Scientist: The nanobody covers a patch of helix, an acidic loop carrying a tyrosine, and the C-terminal tail of its target, an HTH domain-containing protein from Halovenus.

The target sequence is MSEHGRETTYGLEDVTAVFEAREDYAEPLTATEVADELGCSRRTALNKLHDLESETDLTSKTVGARSRVWWIPVHV

The starting nanobody is QVQLVESGGGSVQAGGSLRLSCAASGSISSFKVLAWFRQAPGKGREGVAVILGRAYYADAVKGRFTISQDNAKNTLYLQMNSLKPEDTAMYYCAANPSLKGLINYSNDDNVDYWGQGTQVTVSS

Predicted starting complex, target first:
Amino acid sequence: MSEHGRETTYGLEDVTAVFEAREDYAEPLTATEVADELGCSRRTALNKLHDLESETDLTSKTVGARSRVWWIPVHV
Amino acid sequence: QVQLVESGGGSVQAGGSLRLSCAASGSISSFKVLAWFRQAPGKGREGVAVILGRAYYADAVKGRFTISQDNAKNTLYLQMNSLKPEDTAMYYCAANPSLKGLINYSNDDNVDYWGQGTQVTVSS
Repeated sequence: MSEHGRETTYGLEDVTAVFEAREDYAEPLTATEVADELGCSRRTALNKLHDLESETDLTSKTVGARSRVWWIPVHV
Repeated sequence: QVQLVESGGGSVQAGGSLRLSCAASGSISSFKVLAWFRQAPGKGREGVAVILGRAYYADAVKGRFTISQDNAKNTLYLQMNSLKPEDTAMYYCAANPSLKGLINYSNDDNVDYWGQGTQVTVSS
């Protein structure tokens, strides 16, 4: 049984939808921005972003000293 | 169950232009992805241009081709300018109702609906 239903209800489709809501799918987002859109903790969003990065073309990089951003590149 | 039918192909000299059309039997505004692919003889089918939120293009056609849609007419277009012999291929309209967790349209792995194709031949 799960006492954290929000964590068990956040699939990769939910995270992907956050990026799809942007005018440009390649717009970089921070874990905090993703968490705000999902209504979950930053830690939860970060875990899902890492999962998505390992399973899809989602890409990330460090910006400045310690910020990390993610985006979905569109390959044609 | 959507049908896609391409038209507008033909033969043209290098430097010429063609406009391809793709008529859909259903509402194209309901598709997340609309695209044109092409296949030259003996090669795999490759992406040319895609609309998902905005337009994206293969490097080989950037600046020469423009993808657009007219939702009222349920039609997808490809305006092809400054045509080159290497643009010679069968051109296909493609559509997906949703993203499939992968946003790579350089090949045809993630396409749900295809048209029959229209031939474009560019002579030097």

What meets what, numbering each chain sequentially?

Colleague: Structures and binding outcomes here are all computed predictions, not measurements. The binder's Lys32, in CDR1, touches the target's Glu20. CDR2 spans the target's Asp24, Tyr25, Val74 and Val76, while CDR3 reaches its Glu20, Tyr25 and tail. Every swap is in the binder.

Scientist: CDR3's Gly101 has no stable partner on the target. What does Gly101→Leu do?

Colleague: Predicted affinity rises sharply, making this the running best. Leucine meets the target's Leu12, Thr56 and Ile72, and its backbone hydrogen-bonds with that of Asp57. It probably covers a hydrophobic patch that glycine leaves empty.

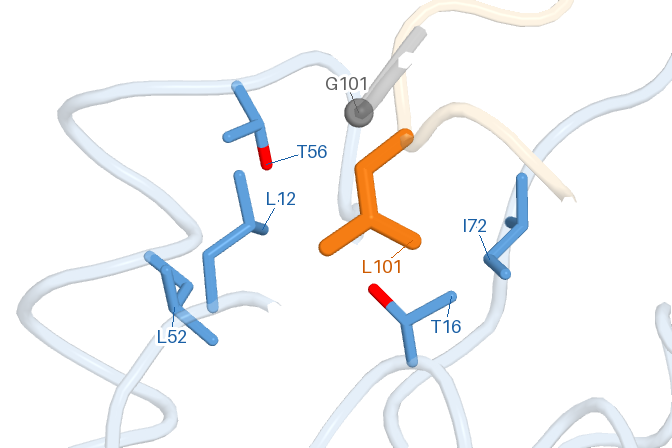
Gly101→Leu, with the old residue gray, the new one orange, and target residues including Leu12, Thr56 and Ile72 blue. The close-ups each come from a single predicted structure, whose polar contacts are dashed; only those that persist from model to model count as bonds in the text.

Scientist: Ser98, also in CDR3, only grazes the target's Glu20. How about Ser98→Asn?

Colleague: It is expected to reduce affinity, so serine stays. Asparagine makes the same faint contact, which leaves the loss unexplained.

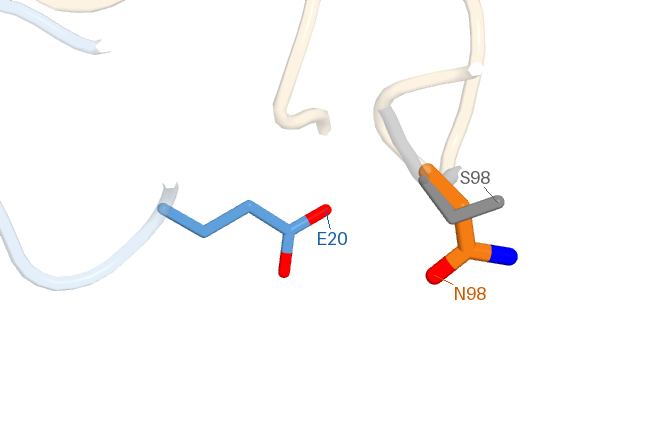
Ser98→Asn beside target Glu20.

Scientist: CDR3's Leu102 rests against the target's Asp57. And Leu102→Tyr?

Colleague: That is predicted to be neutral and isn't kept. Tyrosine hardly reaches Asp57, while the binder's Tyr105 picks up target Val76. Close packing by leucine here seems dispensable.

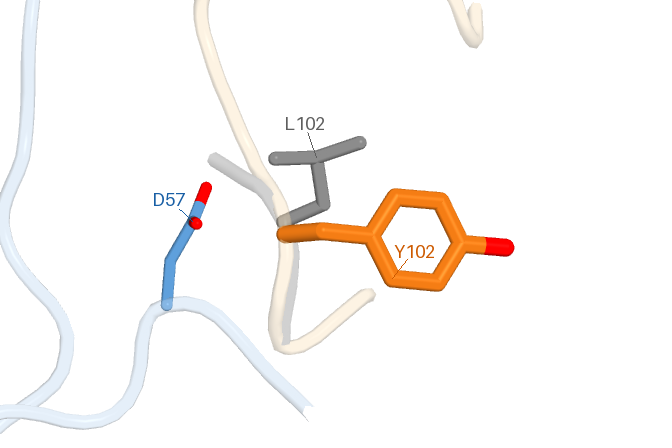
Leu102→Tyr beside target Asp57.

Scientist: In CDR2, Gly53 skims the target's Glu23 and Tyr25. What happens with Gly53→Thr?

Colleague: Predicted affinity falls steeply, and no reliable binding arrangement emerges. A side chain may crowd the target loop, or the turn may need backbone angles that favor glycine.

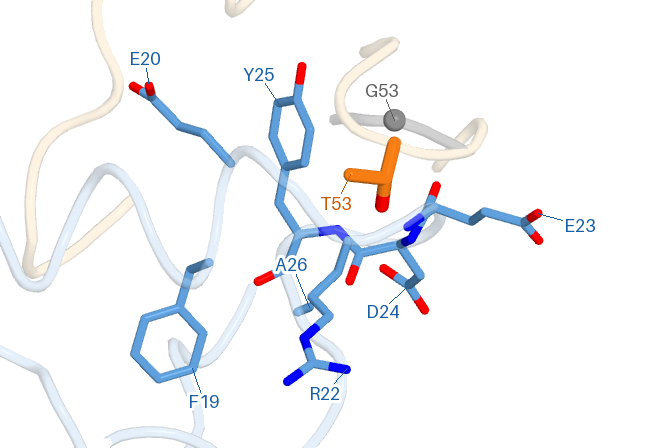
Gly53→Thr laid onto the earlier design's pose, by target residues Glu20 and Arg22 through Ala26.

Scientist: Take Val33→Ile/Leu52→Ile/Ser98→Pro. CDR1's Val33 has no lasting contact, and Ser98 brushes target Glu20. CDR2's Leu52 touches target Tyr25 and Val74, with a backbone hydrogen bond to Tyr25.

Colleague: Predicted affinity is lower, and the set is dropped. Ile52 keeps the packing without the bond, while Ile33 and Pro98 make no stable contact. The binder's Leu99 also loses target Thr16 and Glu20. CDR3 may shift, but no single swap can be blamed.

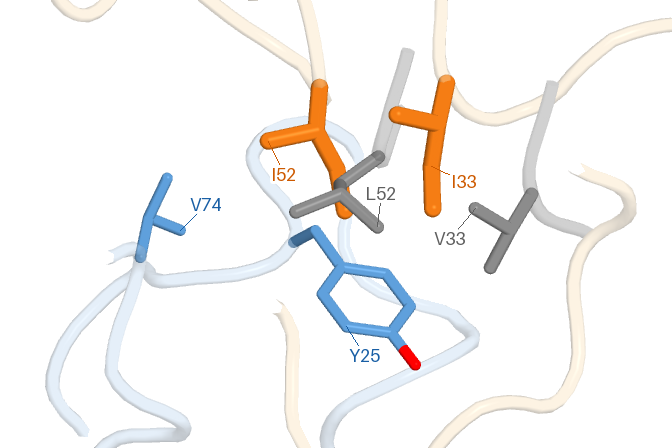
Leu52→Ile and Val33→Ile, with target Tyr25 and Val74.

Scientist: What about Ser98→Trp, at that light contact with target Glu20?

Colleague: Predicted affinity decreases. The large ring still only skims Glu20, so the contacts offer no explanation. Perhaps small serine suits the loop's shape.

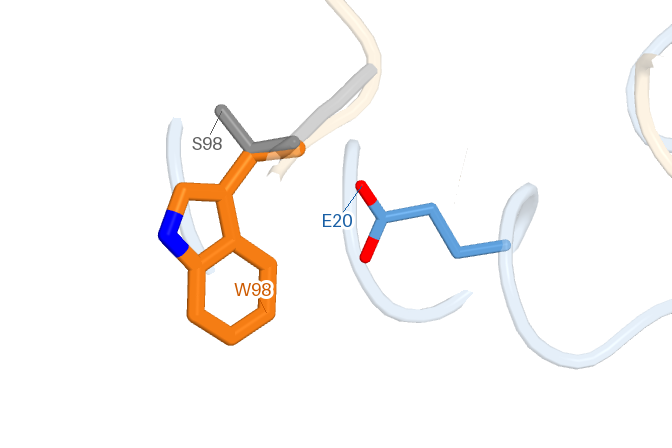
Ser98→Trp near target Glu20.

Scientist: And Leu102→Pro, where leucine lies against target Asp57?

Colleague: This is expected to enhance affinity greatly, and it joins Leu101 in the running best. Proline scarcely touches Asp57, and Leu101 loses target Thr56 and Asp57. However, backbone hydrogen bonds form from the binder's Arg54 to target Glu23 and from Ile103 to target His75. Proline restricts backbone rotation, so it may hold CDR3 in a useful shape.

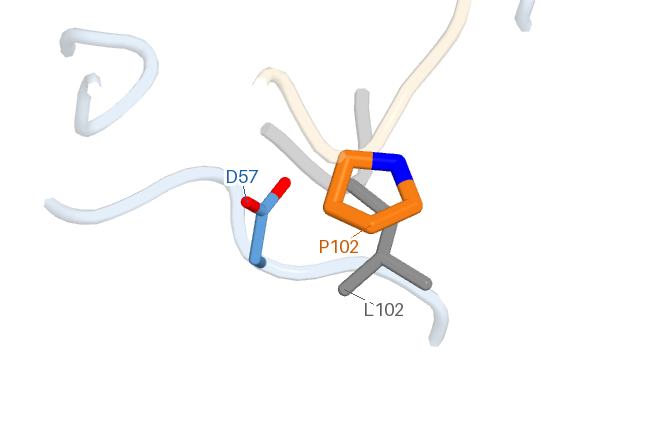
Leu102→Pro next to target Asp57.

Scientist: With Pro102 present, Ser98 still grazes target Glu20. How does Ser98→Asn fare now?

Colleague: Predicted affinity is much lower. Asparagine has no stable partner, and the binder's Lys32 loses target Glu20 and Tyr25. Position 98 may help seat the neighboring CDR1.

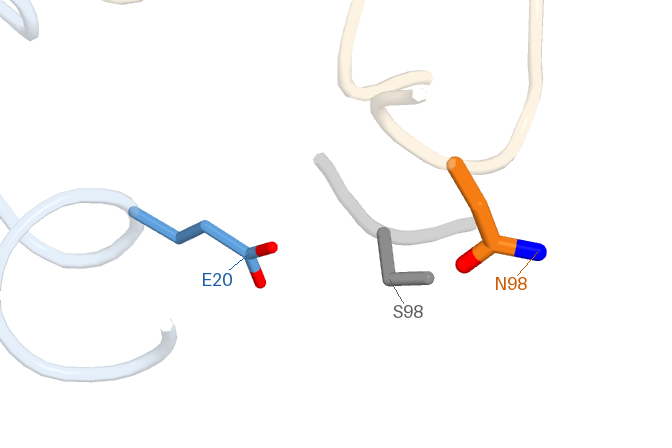
Ser98→Asn in the Pro102 design, with target Glu20.

Scientist: CDR3's Ile103 contacts the target's Ile72 and Val74, and bonds backbone to backbone with His75. What of Ile103→Asn?

Colleague: It is predicted to be strongly deleterious. Asparagine retains Val74 and the bond but loses Ile72, and the binder's Lys32 and Leu52 lose their hydrogen bonds to target Tyr25. A polar amide probably suits this greasy surface poorly.

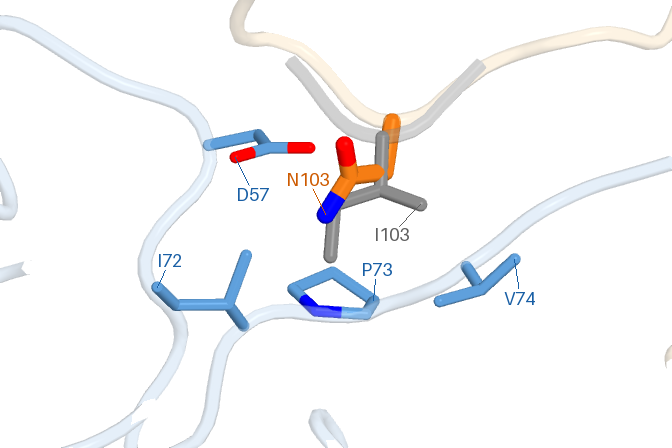
Ile103→Asn among target Asp57, Ile72, Pro73 and Val74.

Scientist: Leu99, in CDR3, touches the target's Thr16, Glu20 and Tyr25, and its backbone hydrogen-bonds to Glu20. What does Leu99→Ile give?

Colleague: A large fall in predicted affinity. Of those partners, isoleucine keeps only Tyr25, and a new salt bridge from the binder's Lys32 to Glu20 doesn't compensate. Branching next to the backbone likely fits badly, despite similar hydrophobicity.

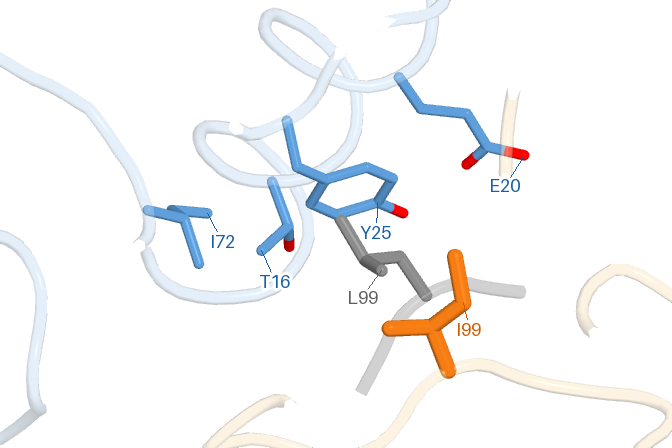
Leu99→Ile with target Thr16, Glu20, Tyr25 and Ile72.

Scientist: Consider Leu52→Trp/Ser98→Lys/Leu101→Ser. On the target, Leu52 holds Tyr25 and Val74, Ser98 brushes Glu20, and Leu101 covers Leu12 and Ile72.

Colleague: Predicted affinity decreases sharply. Trp52 adds target Glu20 and Ile72 but loses the Tyr25 backbone bond, Lys98 forms a salt bridge with target Glu13, and Ser101 hardly reaches Leu12. Uncovering the hydrophobic patch may outweigh the new contacts, though the effects can't be separated.

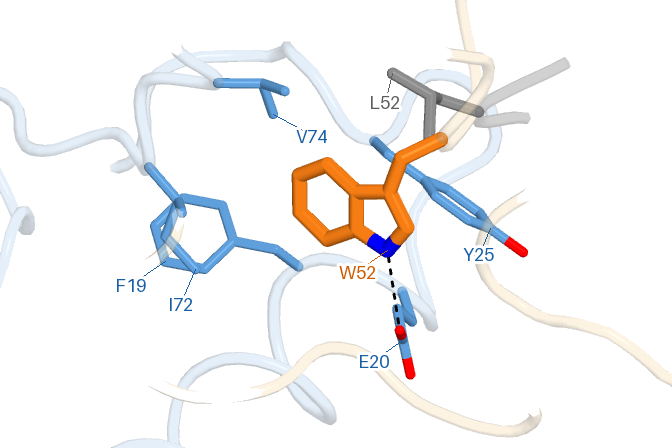
Leu52→Trp among target Phe19, Glu20, Tyr25, Ile72 and Val74.

Scientist: CDR3's Tyr105 makes a backbone hydrogen bond with that of target His75. What follows from Tyr105→Gln?

Colleague: Predicted affinity is far lower, and the complex becomes too uncertain to read. Glutamine could make the same bond, so that contact doesn't explain it. Tyrosine may support the loop's fold.

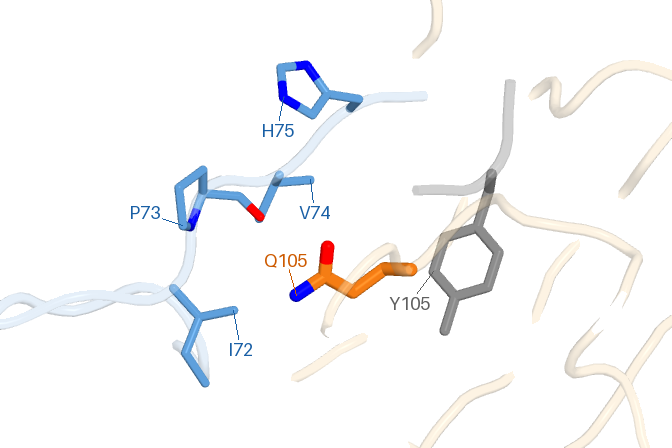
Tyr105→Gln laid onto the earlier design's pose, beside target Ile72 through His75.

Scientist: And Leu52→Phe alone, where leucine meets target Tyr25 and Val74?

Colleague: It is expected to reduce affinity substantially. Phenylalanine touches both, but the backbone bond to Tyr25 goes, as it does in the Ile52 and Trp52 designs. The binder's Lys32 also loses target Glu20 and Tyr25. Leucine's shape seems to let the backbones approach.

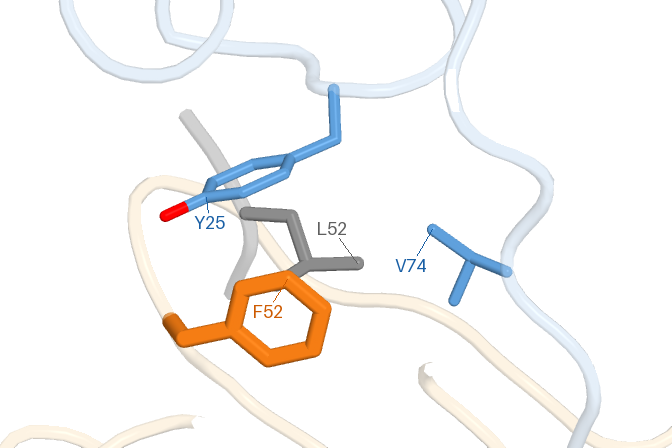
Leu52→Phe with target Tyr25 and Val74.

Scientist: What about Leu52→Met/Gly53→Arg/Tyr105→Phe? The originals meet the target at Tyr25 and Val74, lightly at Glu23 and Tyr25, and at His75, respectively.

Colleague: Predicted affinity falls a long way, with no dependable model of the complex. Losing Gly53 might be enough, given the threonine result, but this design doesn't isolate it.

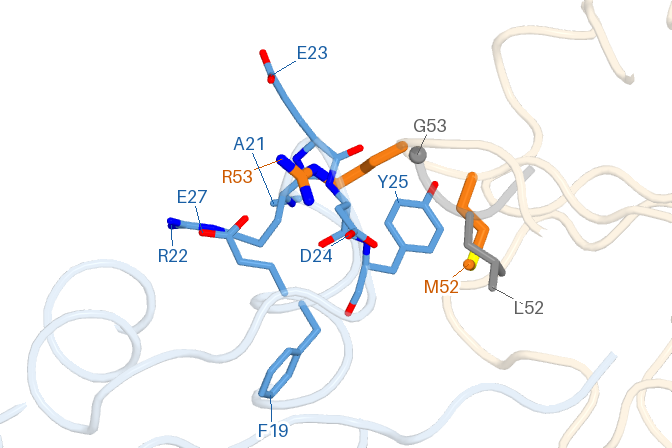
Gly53→Arg and Leu52→Met laid onto the earlier design's pose, near target Phe19, Glu23, Asp24 and Tyr25.

Scientist: Within CDR3, consider Ile103→Phe/Ser106→Thr/Asp108→Asn. Ile103 meets target Ile72, Val74 and His75, Ser106 skims His75 and Val76, and Asp108 has no stable partner.

Colleague: Predicted affinity increases, and all three enter the running best. Phe103 keeps Val74, gives up Ile72 and the His75 bond, and gains a backbone hydrogen bond to target Asp57. Thr106 sits against His75 and Val76, while Asn108 stays unengaged. Leu101 trades target Leu12 for Thr16 and Thr56. Closer packing or one less negative charge near an acidic target could help, but the credit belongs to the set.

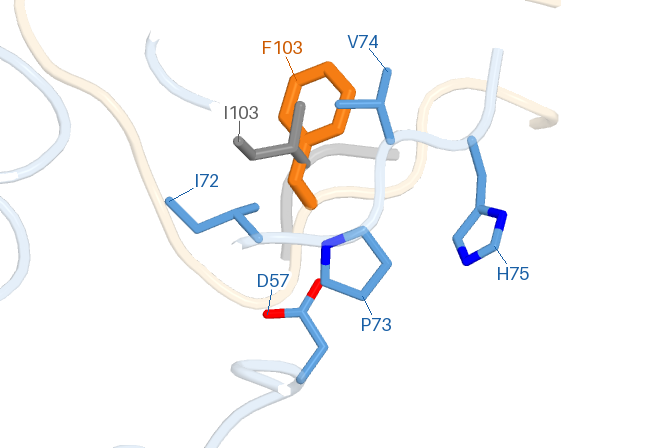
Ile103→Phe with target Asp57 and Ile72 through His75.

Scientist: How does Gly53→Asn do, where glycine grazes target Glu23 and Tyr25?

Colleague: Predicted affinity is considerably lower. Asparagine touches Tyr25 and hydrogen-bonds to the backbone of target Arg22 and Glu23, yet the binder's Lys32 loses target Glu20 and Tyr25. Even a side chain that finds partners appears to disturb the fit here.

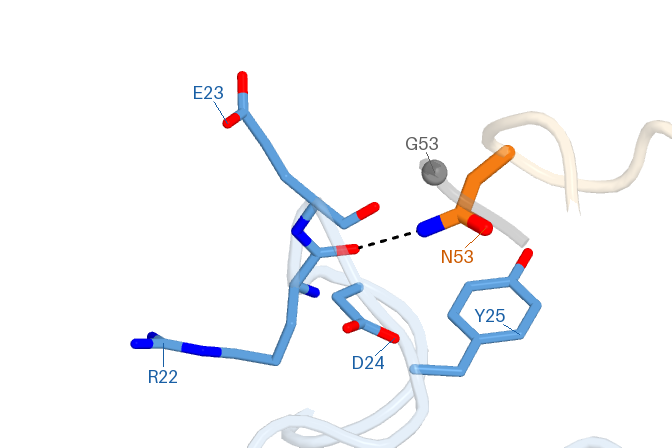
Gly53→Asn alongside target Arg22 through Tyr25.

Scientist: Take Leu52→Gln/Arg54→Leu/Tyr105→Lys. Leu52 holds target Tyr25 and Val74, and Tyr105 bonds to His75. CDR2's Arg54 has a salt bridge with target Asp24 and a backbone bond to Glu23.

Colleague: Together they are predicted to be severely deleterious, leaving no trustworthy arrangement. A hydrophobic contact, a charge pair and an aromatic ring are all altered, so the cause is unresolved.

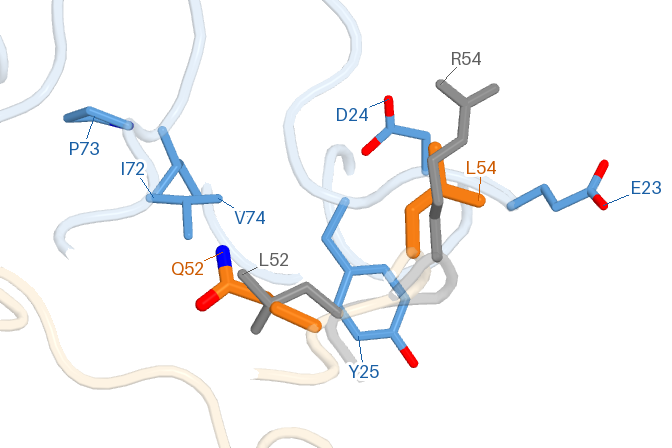
Leu52→Gln and Arg54→Leu, with target Glu23 through Tyr25 and Ile72 through Val74.

Scientist: CDR2's Val50 just reaches target Val76. What about Val50→Leu?

Colleague: Predicted affinity decreases markedly, although leucine meets Val76 more fully and Phe103 gains target Ile72. The contacts don't account for this, but extra bulk might strain the binder's own packing.

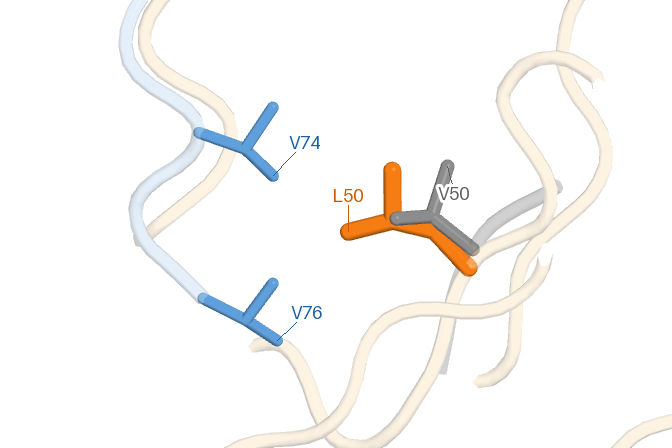
Val50→Leu near target Val74 and Val76.

Scientist: And Arg54→Lys, where arginine pairs with target Asp24 and bonds to Glu23?

Colleague: Predicted affinity is essentially unchanged, so arginine stays. Lysine still lies against Asp24 without the salt bridge or backbone bond, suggesting that a long, positive side chain suffices.

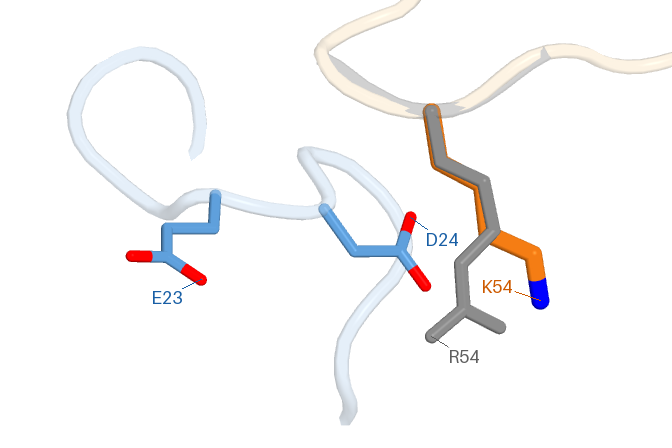
Arg54→Lys beside target Glu23 and Asp24.

Scientist: Which design comes out best overall?

Colleague: The one carrying Gly101→Leu/Leu102→Pro/Ile103→Phe/Ser106→Thr/Asp108→Asn. Its predicted affinity is far higher than at the start, and its interface is modelled with confidence.

Its sequence is QVQLVESGGGSVQAGGSLRLSCAASGSISSFKVLAWFRQAPGKGREGVAVILGRAYYADAVKGRFTISQDNAKNTLYLQMNSLKPEDTAMYYCAANPSLKLPFNYTNNDNVDYWGQGTQVTVSS

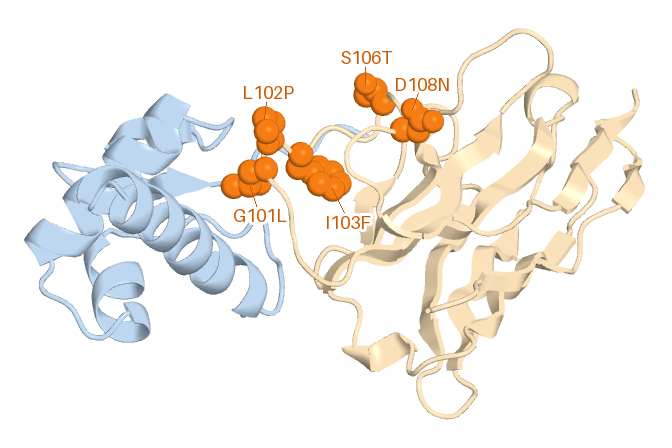
The whole final complex, with the target pale blue, the binder pale orange, and side chains that differ from the start as orange spheres.

Scientist: So what does this target want from a binder?

Colleague: The predictions favor a hydrophobic, well-shaped CDR3. That means Leu99 against target Thr16, Glu20 and Tyr25, Leu101 over target Thr56 and Ile72, proline at 102, and a nonpolar residue at 103 by target Val74. Tyr105 follows the tail at His75, as does Thr106, whose benefit is only seen alongside Phe103 and Asn108.

Around the target's Asp24 and Tyr25, they favor Leu52, glycine at 53, and arginine or lysine at 54. The binder's Lys32 and Tyr56 also contact this loop, though neither is varied.

They disfavor enlarging Val50, Gly53 or Ser98, reshaping the leucines at 52 and 99, and putting a polar amide at 103 or 105. Extra contacts alone are a poor guide, since several designs gain them while predicted affinity falls.